The target is a transporter-associated domain-containing protein from Bacteroidota, or possibly one domain of it. Its site combines a helical stretch with neighboring loop and strand residues, and the binder is a 120-residue nanobody. All structures and binding effects described here are inferred by computation, not measured.

Target sequence: MEEIIGDIKDEFDDEESGNKKIDDFTYIFEGKTMINDVCKAMALPTDTFETTRGDSDSLAGLVLEIAGKFPLVNEEVIAGDFTFVPLEINKNRLDKIRVVIREKETAA

Starting nanobody: QVQLVESGGGLVQAGGSLRLSCAASGSISGIYIMGWYRQAPGKQRELVAAINIGGKLNYGDFVKGRFTISRGNAKNTVYLQMNSLSVEDTAVYYCAAVQRGGGGLWTLYWGQGTQVTVSS

The two are predicted to dock like this:
């Protein structure tokens, strides 16, 4: 149904960054995308990840800080309401990462 | 460039122990995470243990209680103490390191691997 999908992909898709909005809860970013830019793109406060990012400035660094390891493709890395999923690993780097904001369940 | 050299693999009887070592060399500044992964034939590579520069530990679910990762004084060497080994632990064990680089670029390096074979 168009009520769920129908959000716009035009102005969000930044050719230089490769960032992409999938829906209101799901975005794909290049791993080198700065954390502040991730927050801006997702309309989140800039301090959203302050307690988990350590010294990291990039999304890839954030994911590695949270995981404490190098995650595999499609391995979920969870922090609070966020799930990070590496989609592509190129040249031994996290090159594309899906960021999912968990939707609250209305019933258990 | 970071080079990783594993040692300590070999043949051991079930119930036995092995201690793996990995040393990083080359341009090693910025190494943030070191750890061990393993891969048995026909299976995906999986985490065994990892440690970051702050001492945060991460173990694969199958490992808890039997294996212990530790780090050397210079933080460019890691060890894996493997106790109570079973045939299911037979695999190539790879050292891994994650290096933080400039420009938001974090790079994974792998060693060549060391074979661990557990006989019944």
């Amino acid at each position: 149904m168009e009520e769920i999908i129908g959000d716009i992909k035009d102005e969000f898709d930044d050719e230089e960054s490769g960032n992409k909005k999938i829906d209101d809860f799901t975005y794909i970013f290049e791993g080198k995308t700065m954390i502040n830019d991730v927050c801006k793109a997702m309309a989140l406060p800039t301090d959203t990840f302050e307690t988990t990012r350590g010294d990291s400035d990039s999304l890839a660094g954030l994911v590695l800080e949270i995981a404490g390891k190098f995650p595999l493709v499609n391995e979920e890395v969870i922090a609070g309401d966020f799930t990070f999923v590496p989609l592509e690993i190129n040249k031994n780097r996290l090159d594309k990462i899906r960021v999912v904001i968990r939707e609250k369940e209305t019933a258990a | 460039q970071v080079q990783l050299v594993e040692s300590g693999g070999g043949l051991v009887q079930a119930g036995g122990s092995l201690r793996l070592s990995c040393a990083a060399s080359g341009s090693i500044s910025g190494i943030y995470i070191m750890g061990w992964y393993r891969q048995a034939p026909g299976k995906q590579r999986e985490l065994v243990a990892a440690i970051n520069i702050g001492g945060k530990l991460n173990y694969g679910d199958f490992v808890k209680g039997r294996f212990t990762i530790s780090r050397g004084n210079a933080k460019n060497t890691v060890y894996l103490q493997m106790n109570s080994l079973s045939v299911e632990d037979t695999a190539v064990y790879y050292c891994a390191a994650v290096q933080r680089g400039g420009g938001g670029l974090w790079t994974l390096y792998w060693g060549q691997g060391t074979q661990v074979t557990v006989s019944s």

Numbering runs sequentially along each chain and follows no antibody scheme. The target presents an acidic loop (D55 to S58), a helix (A60 to A67), a following loop (G68 to F70) and a segment from I89 to R93. Replacements are always in the binder, and the partners they contact belong to the target. Each variant is built on and compared with the reference, the best design so far, initially the starting nanobody.

Y32L replaces a CDR1 tyrosine that rests against target E65 and hydrogen-bonds to it. When it is modeled, the complex is strongly destabilized, and the reference stands. No reliable binding arrangement emerges, so the contacts cannot explain the loss, although this design may depend on the tyrosine to seat CDR1.

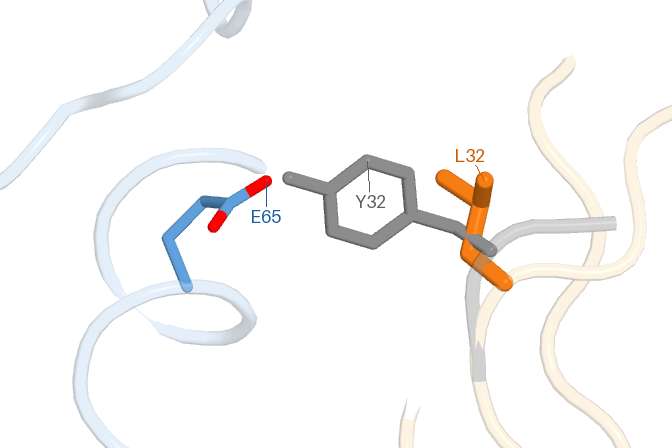
Y32L is shown beside target E65, with the old side chain gray, the new one orange and the target blue. The close-ups each come from a single predicted structure, whose polar contacts are dashed; some don't hold up in repeat predictions, and the text doesn't count them.

L108R replaces a CDR3 leucine that lies against target F70 and N92 and bonds to N92 through its backbone. Here the replacement greatly raises predicted binding, and the variant becomes the reference. Arginine retains the packing and backbone pairing, and its side chain now hydrogen-bonds to N92. Its long stem probably stands in for leucine while its tip adds a polar anchor. Elsewhere, binder Y32 shifts its hydrogen bond from E65 to D55, and binder Y37 loses its bond to the F70 backbone.

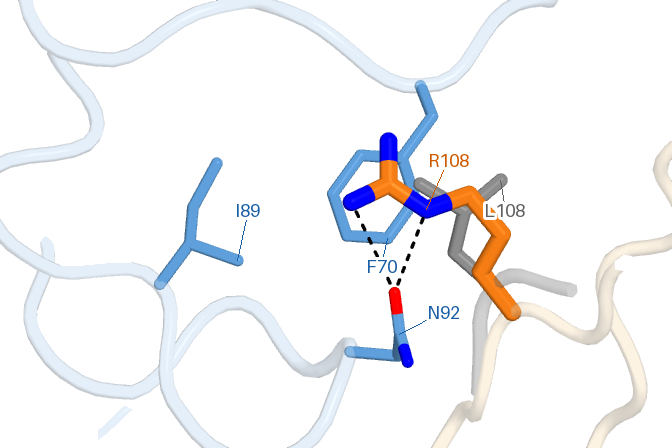
L108R is shown with target F70, I89 and N92.

L105E alters a CDR3 leucine that sits against target K32 and R93. It is predicted to hurt binding severely and is dropped. Glutamate forms a salt bridge with R93 but leaves K32, and binder G104 loses its backbone bond to target S58. The charge pair apparently does not repay those losses.

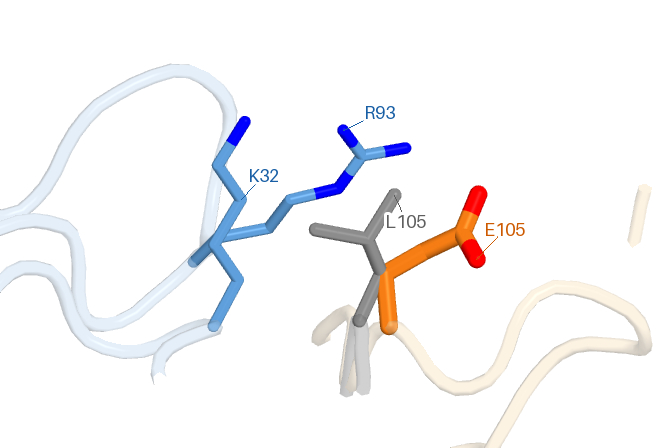
L105E is shown with target K32 and R93.

I33L, R100K, T107Y and R108A come together. In CDR1, I33 touches L64, G68 and K69, while in CDR3, R100 engages D55 and D57, T107 bonds to R93, and R108 holds F70 and N92. The computed outcome is a large loss, and none is kept. L33 leaves L64, K100 lacks the D57 salt bridge, and the side-chain bonds to R93 and N92 disappear. Shedding several polar anchors is the likely cause.

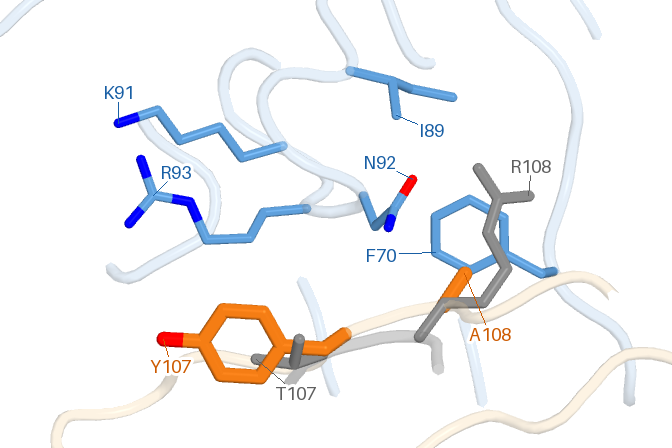
R108A and T107Y are shown with target F70, N92 and R93.

N52M and N58T in CDR2 accompany W106Y and T107Q in CDR3. Beforehand, N52 grazes E65 and G68, N58 bonds to the A67 and G68 backbones and touches K69, W106 covers S56, G61 and L64, and T107 bonds to R93. The modeled binder appears to bind more tightly, and all four replacements enter the reference. M52 settles against E65 and G68, T58 keeps the G68 bond, Y106 covers A60, G61 and L64, and Q107 bonds to the K91 backbone as well as R93. A closer fit to the helix and glutamine's longer reach may both help, but neither is isolated.

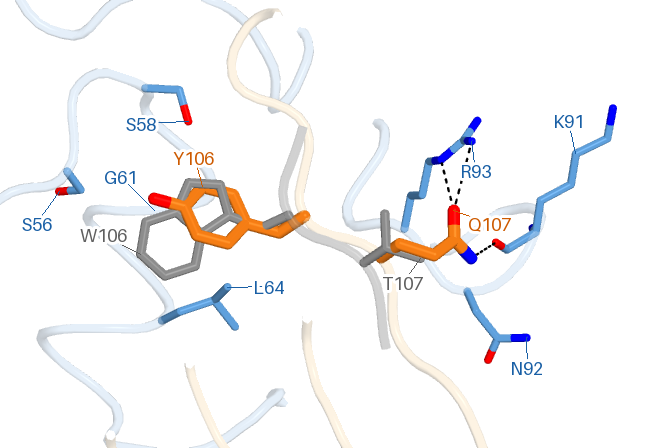
W106Y and T107Q are shown with target G61, L64, K91 and R93.

M52N alone reverts the methionine lying against target E65 and G68. It yields a binder predicted to grip about as firmly as the reference, which keeps M52. Asparagine only brushes E65, and binder T58 loses its G68 bond. The methionine therefore seems to contribute little to the preceding gain.

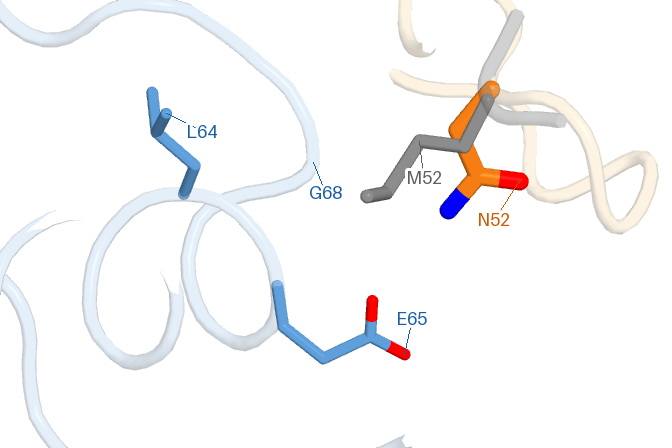
M52N is shown with target L64, E65 and G68.

Y32F, M52T, T58N and R108Q span all three CDRs. Y32 touches L64 and bonds to E65, M52 meets E65 and G68, T58 bonds to G68, and R108 holds F70 and N92. The modeled complex is strongly destabilized, and the variant is set aside. F32 cannot bond to E65, T52 retains only G68, and N58 bonds to A67 instead. Q108 keeps the backbone pairing but loses its side-chain hold on N92, a plausible contributor.

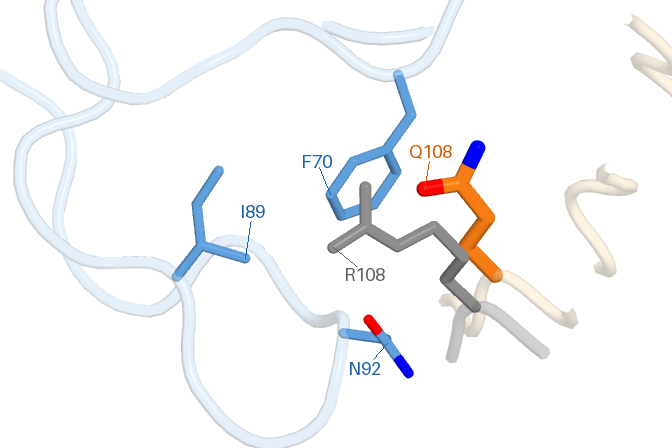
R108Q is shown with target F70, I89 and N92.

Y32L is next paired with L105I. The tyrosine contacts target L64 and E65, and the leucine contacts target K32 and R93. Here the pair raises predicted binding, and both are carried forward. L32 retains L64 and I105 retains R93, but no new contact explains the gain. Since Y32L alone is highly unfavorable in the starting design, its effect appears to depend on context, whether I105 or the replacements already adopted.

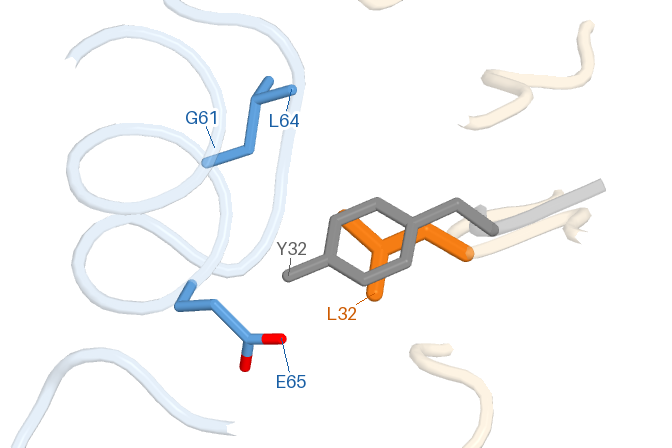
Y32L is shown with target G61, L64 and E65.

L32F, M52T, I105G and R108L alter residues that respectively touch L64, E65 and G68, R93, and F70 and N92. The set is predicted to hurt binding severely and is dropped. F32 adds contact with E65, but T52 only skims G68, G105 has no stable partner, and L108 makes no hydrogen bond to N92. A looser CDR3 hold on target K91 to R93 probably outweighs the added packing.

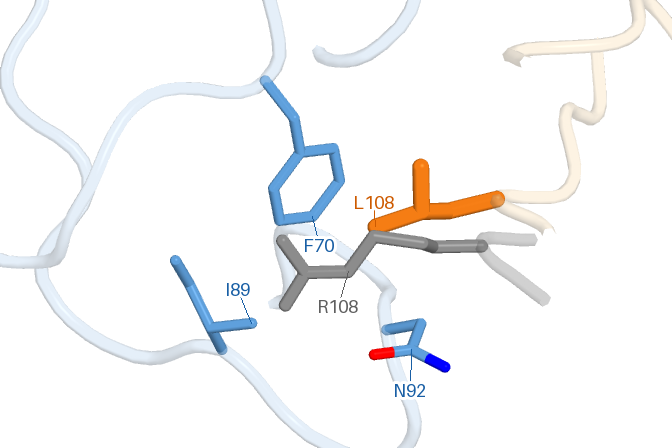
R108L is shown with target F70, I89 and N92.

I33L, T58N, G103R and Y106E follow. I33 lies against L64 and K69, T58 engages G68 and K69, G103 in CDR3 grazes target K32 and M34, and Y106 covers the helix. The computed outcome is a loss, so the reference stands. L33 trades L64 for F70, N58 bonds to A67 and G68, and R103 scarcely reaches the target. E106 bonds to target S58 but leaves A60, while binder R100 moves its salt bridge from D57 to E65. A carboxylate may be ill suited to a nonpolar patch beside an acidic loop.

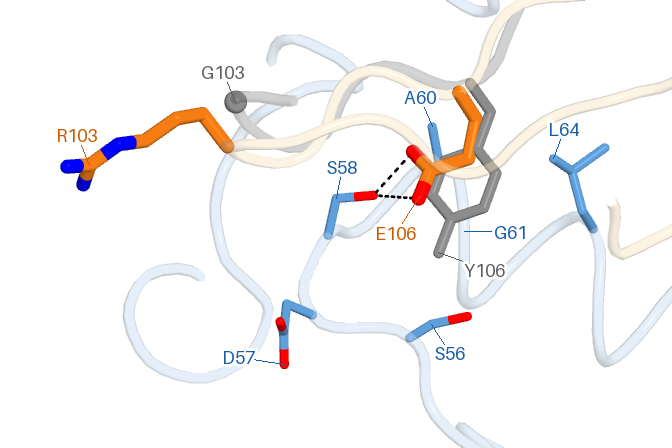
Y106E and G103R are shown with target D57, S58, A60, G61 and L64.

G104E and Y106Q replace a CDR3 glycine whose backbone bonds to target S58 and the tyrosine over A60, G61 and L64. The modeled binder appears to bind far less tightly, and neither is kept. Q106 preserves the helix contacts and adds hydrogen bonds, but E104 lies against target D57, which loses its salt bridge to binder R100. Repulsion between the acids is a likely factor, though removal of the ring may also matter.

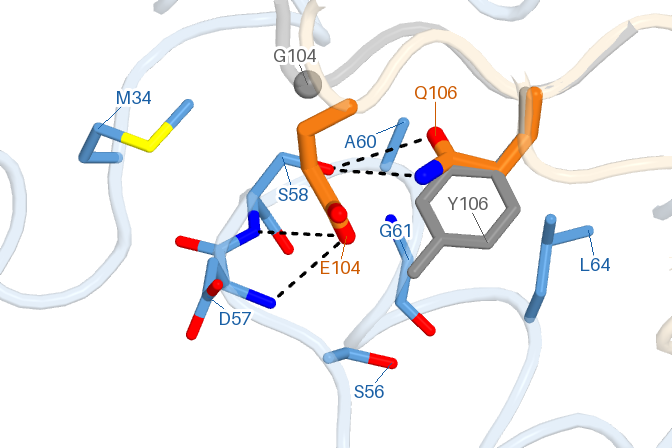
Y106Q and G104E are shown with target D57, S58, G61 and L64.

A50L, T58S, Y106F and Q107M form the next variant. A50 in CDR2 lightly touches G68 and K69, T58 engages the same pair, Y106 covers the helix, and Q107 bonds to K91 and R93. The resulting binder is predicted to grip far less firmly and is discarded. It cannot be placed reliably on the target, so crowding at position 50 and the loss of polar groups at 106 and 107 remain conjectures.

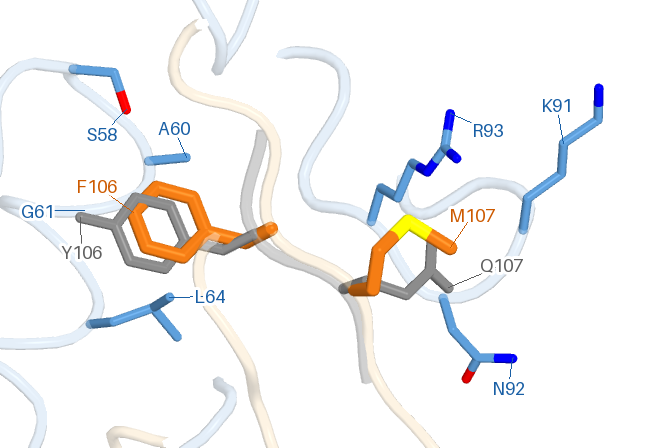
Y106F and Q107M, overlaid on the reference pose, are shown with target G61, L64, K91 and R93.

M52N and Q107Y replace the methionine on E65 and G68 and the glutamine bonded to K91 and R93. When they are modeled, the complex is destabilized, and the reference is retained. N52 makes only glancing contact, Y107 leans on R93 without either hydrogen bond, and binder R100 loses its salt bridge. Because M52N alone is neutral in an earlier reference, position 107 is the likelier source.

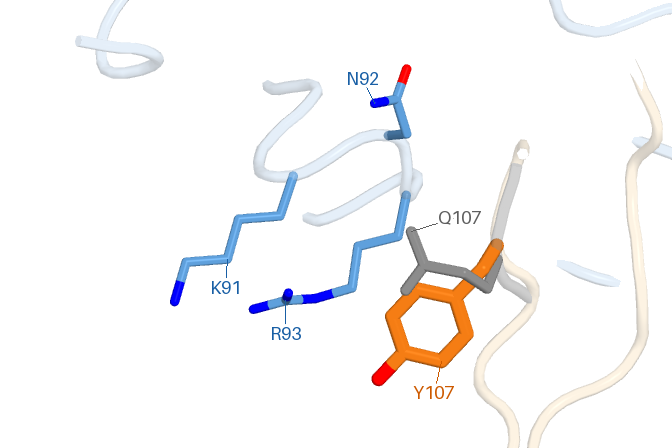
Q107Y is shown with target K91, N92 and R93.

M52N, T58N, R100K and I105G alter the CDR2 contacts with E65, G68 and K69 and the CDR3 contacts with D55, D57 and R93. Here the combination lowers predicted binding and is not adopted. N52 touches G68 and N58 adds a bond to A67, but K100 only skims the aspartates and G105 releases R93. As before, lysine does not reproduce arginine's contacts, perhaps because it lacks the broad, hydrogen-bonding guanidinium group.

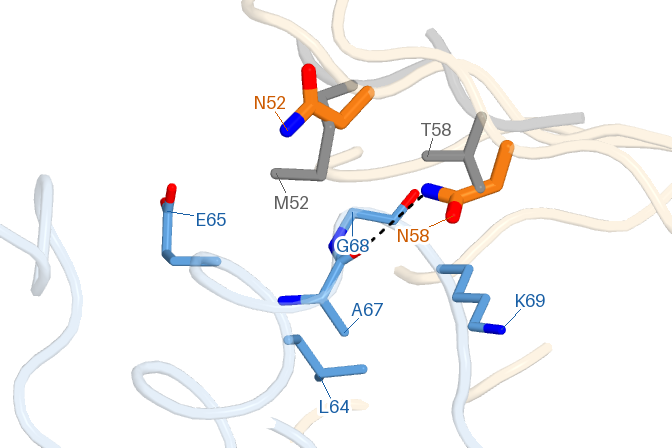
T58N and M52N are shown with target E65, A67, G68 and K69.

Y106G alone removes the ring that covers target A60, G61 and L64. It is predicted to hurt binding severely, so tyrosine stays. Glycine makes only marginal contacts, and binder R100 detaches from D55 and D57. The ring probably fills the space above the small helix residues and may also help position the rest of CDR3.

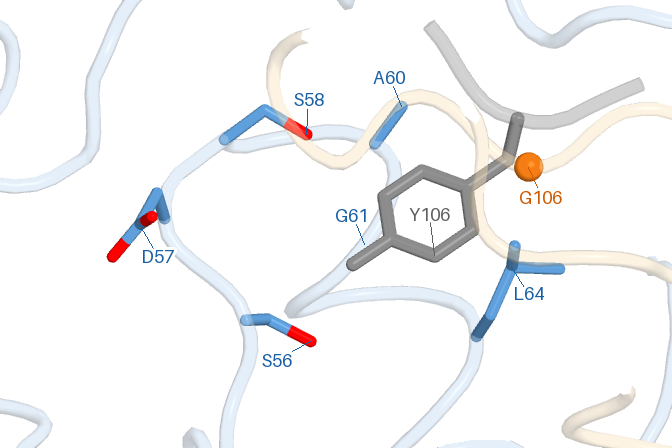
Y106G is shown with target D57, A60, G61 and L64.

L32K, M52N, Y106W and R108L change the leucine on L64, the methionine on E65 and G68, the tyrosine on the helix and the arginine on F70 and N92. The computed outcome is a large loss, and none is kept. The new lysine forms a salt bridge with D55, N52 disengages, W106 trades A60 for S56 and E65, and L108 bonds to N92 through its backbone only. Undoing L108R plausibly accounts for part of the loss.

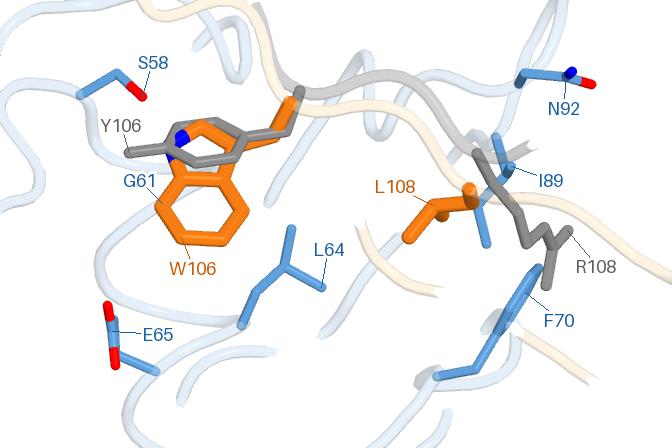
Y106W and R108L are shown with target G61, L64, E65, F70 and N92.

G103D and Y106H replace the glycine near target K32 and M34 and the tyrosine over A60, G61 and L64. The modeled binder appears to bind far less tightly, and the reference stands. D103 forms no salt bridge with target K32, H106 leaves A60, and binder R100 loses its pairing with D57. Both the smaller ring and the added negative charge may contribute.

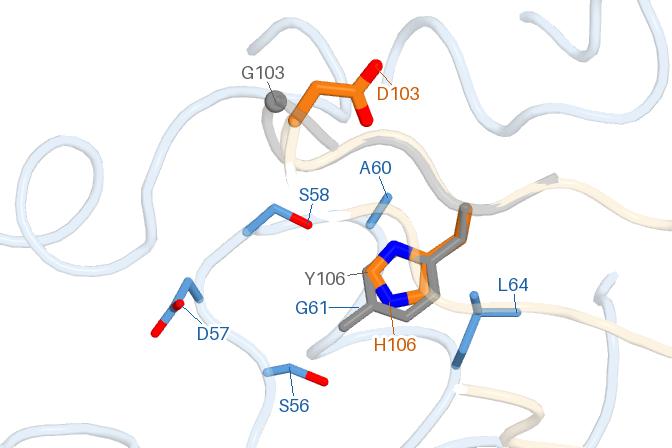
Y106H and G103D are shown with target D57, A60, G61 and L64.

T58N and R108L restore two starting residues, where threonine engages G68 and K69 and arginine holds F70 and N92. They yield a binder predicted to grip less firmly, and neither is kept. N58 bonds only to the A67 backbone. L108 retains packing and backbone pairing, but target N92 loses its bonds to the arginine side chain and to binder W110, which probably contributes to the loss.

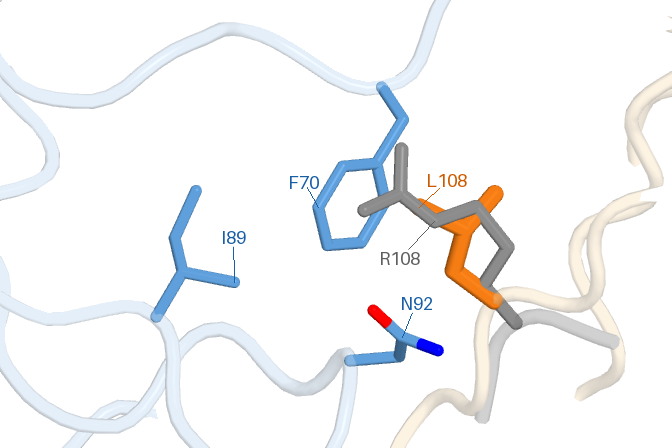
R108L is shown with target F70, I89 and N92.

The best design overall carries Y32L, N52M, N58T, L105I, W106Y, T107Q and L108R, and is predicted to bind far better than the starting nanobody.

Final sequence: QVQLVESGGGLVQAGGSLRLSCAASGSISGILIMGWYRQAPGKQRELVAAIMIGGKLTYGDFVKGRFTISRGNAKNTVYLQMNSLSVEDTAVYYCAAVQRGGGGIYQRYWGQGTQVTVSS

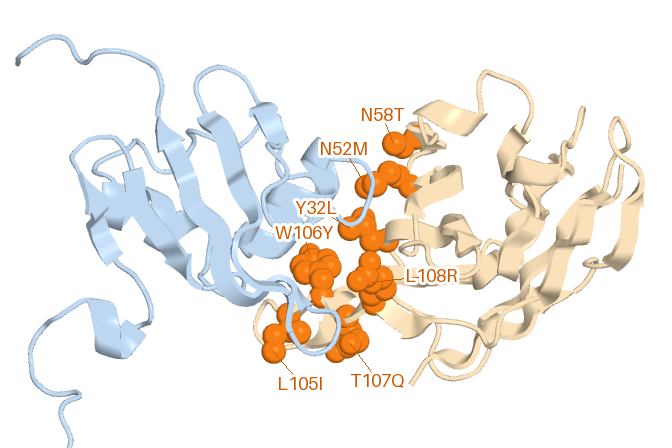
The whole final complex is shown with the target pale blue, the binder pale orange and the side chains that differ from the start as orange spheres.

The predictions favor an interface carried mainly by CDR3. Single replacements give the clearest guidance: arginine at binder position 108 to lie on target F70 and bond to N92, a large ring such as tyrosine at 106 to cover A60, G61 and L64, and an aliphatic side chain at 105 against R93. Combined replacements suggest, less firmly, glutamine at 107 for K91 and R93, arginine at 100 for D55 and D57, and glycine at 103 and 104.

The other loops add nonpolar contact with target L64 through binder L32 and I33, and hydrogen bonds to the target backbone through binder K56 and T58. Leucine at 32 is favored only in context, while position 52 accepts methionine or asparagine about equally. The predictions disfavor acidic residues from binder positions 103 to 106, even where a salt bridge forms, along with shrinking the side chain at 106 or giving up the side-chain hydrogen bonds at 107 and 108.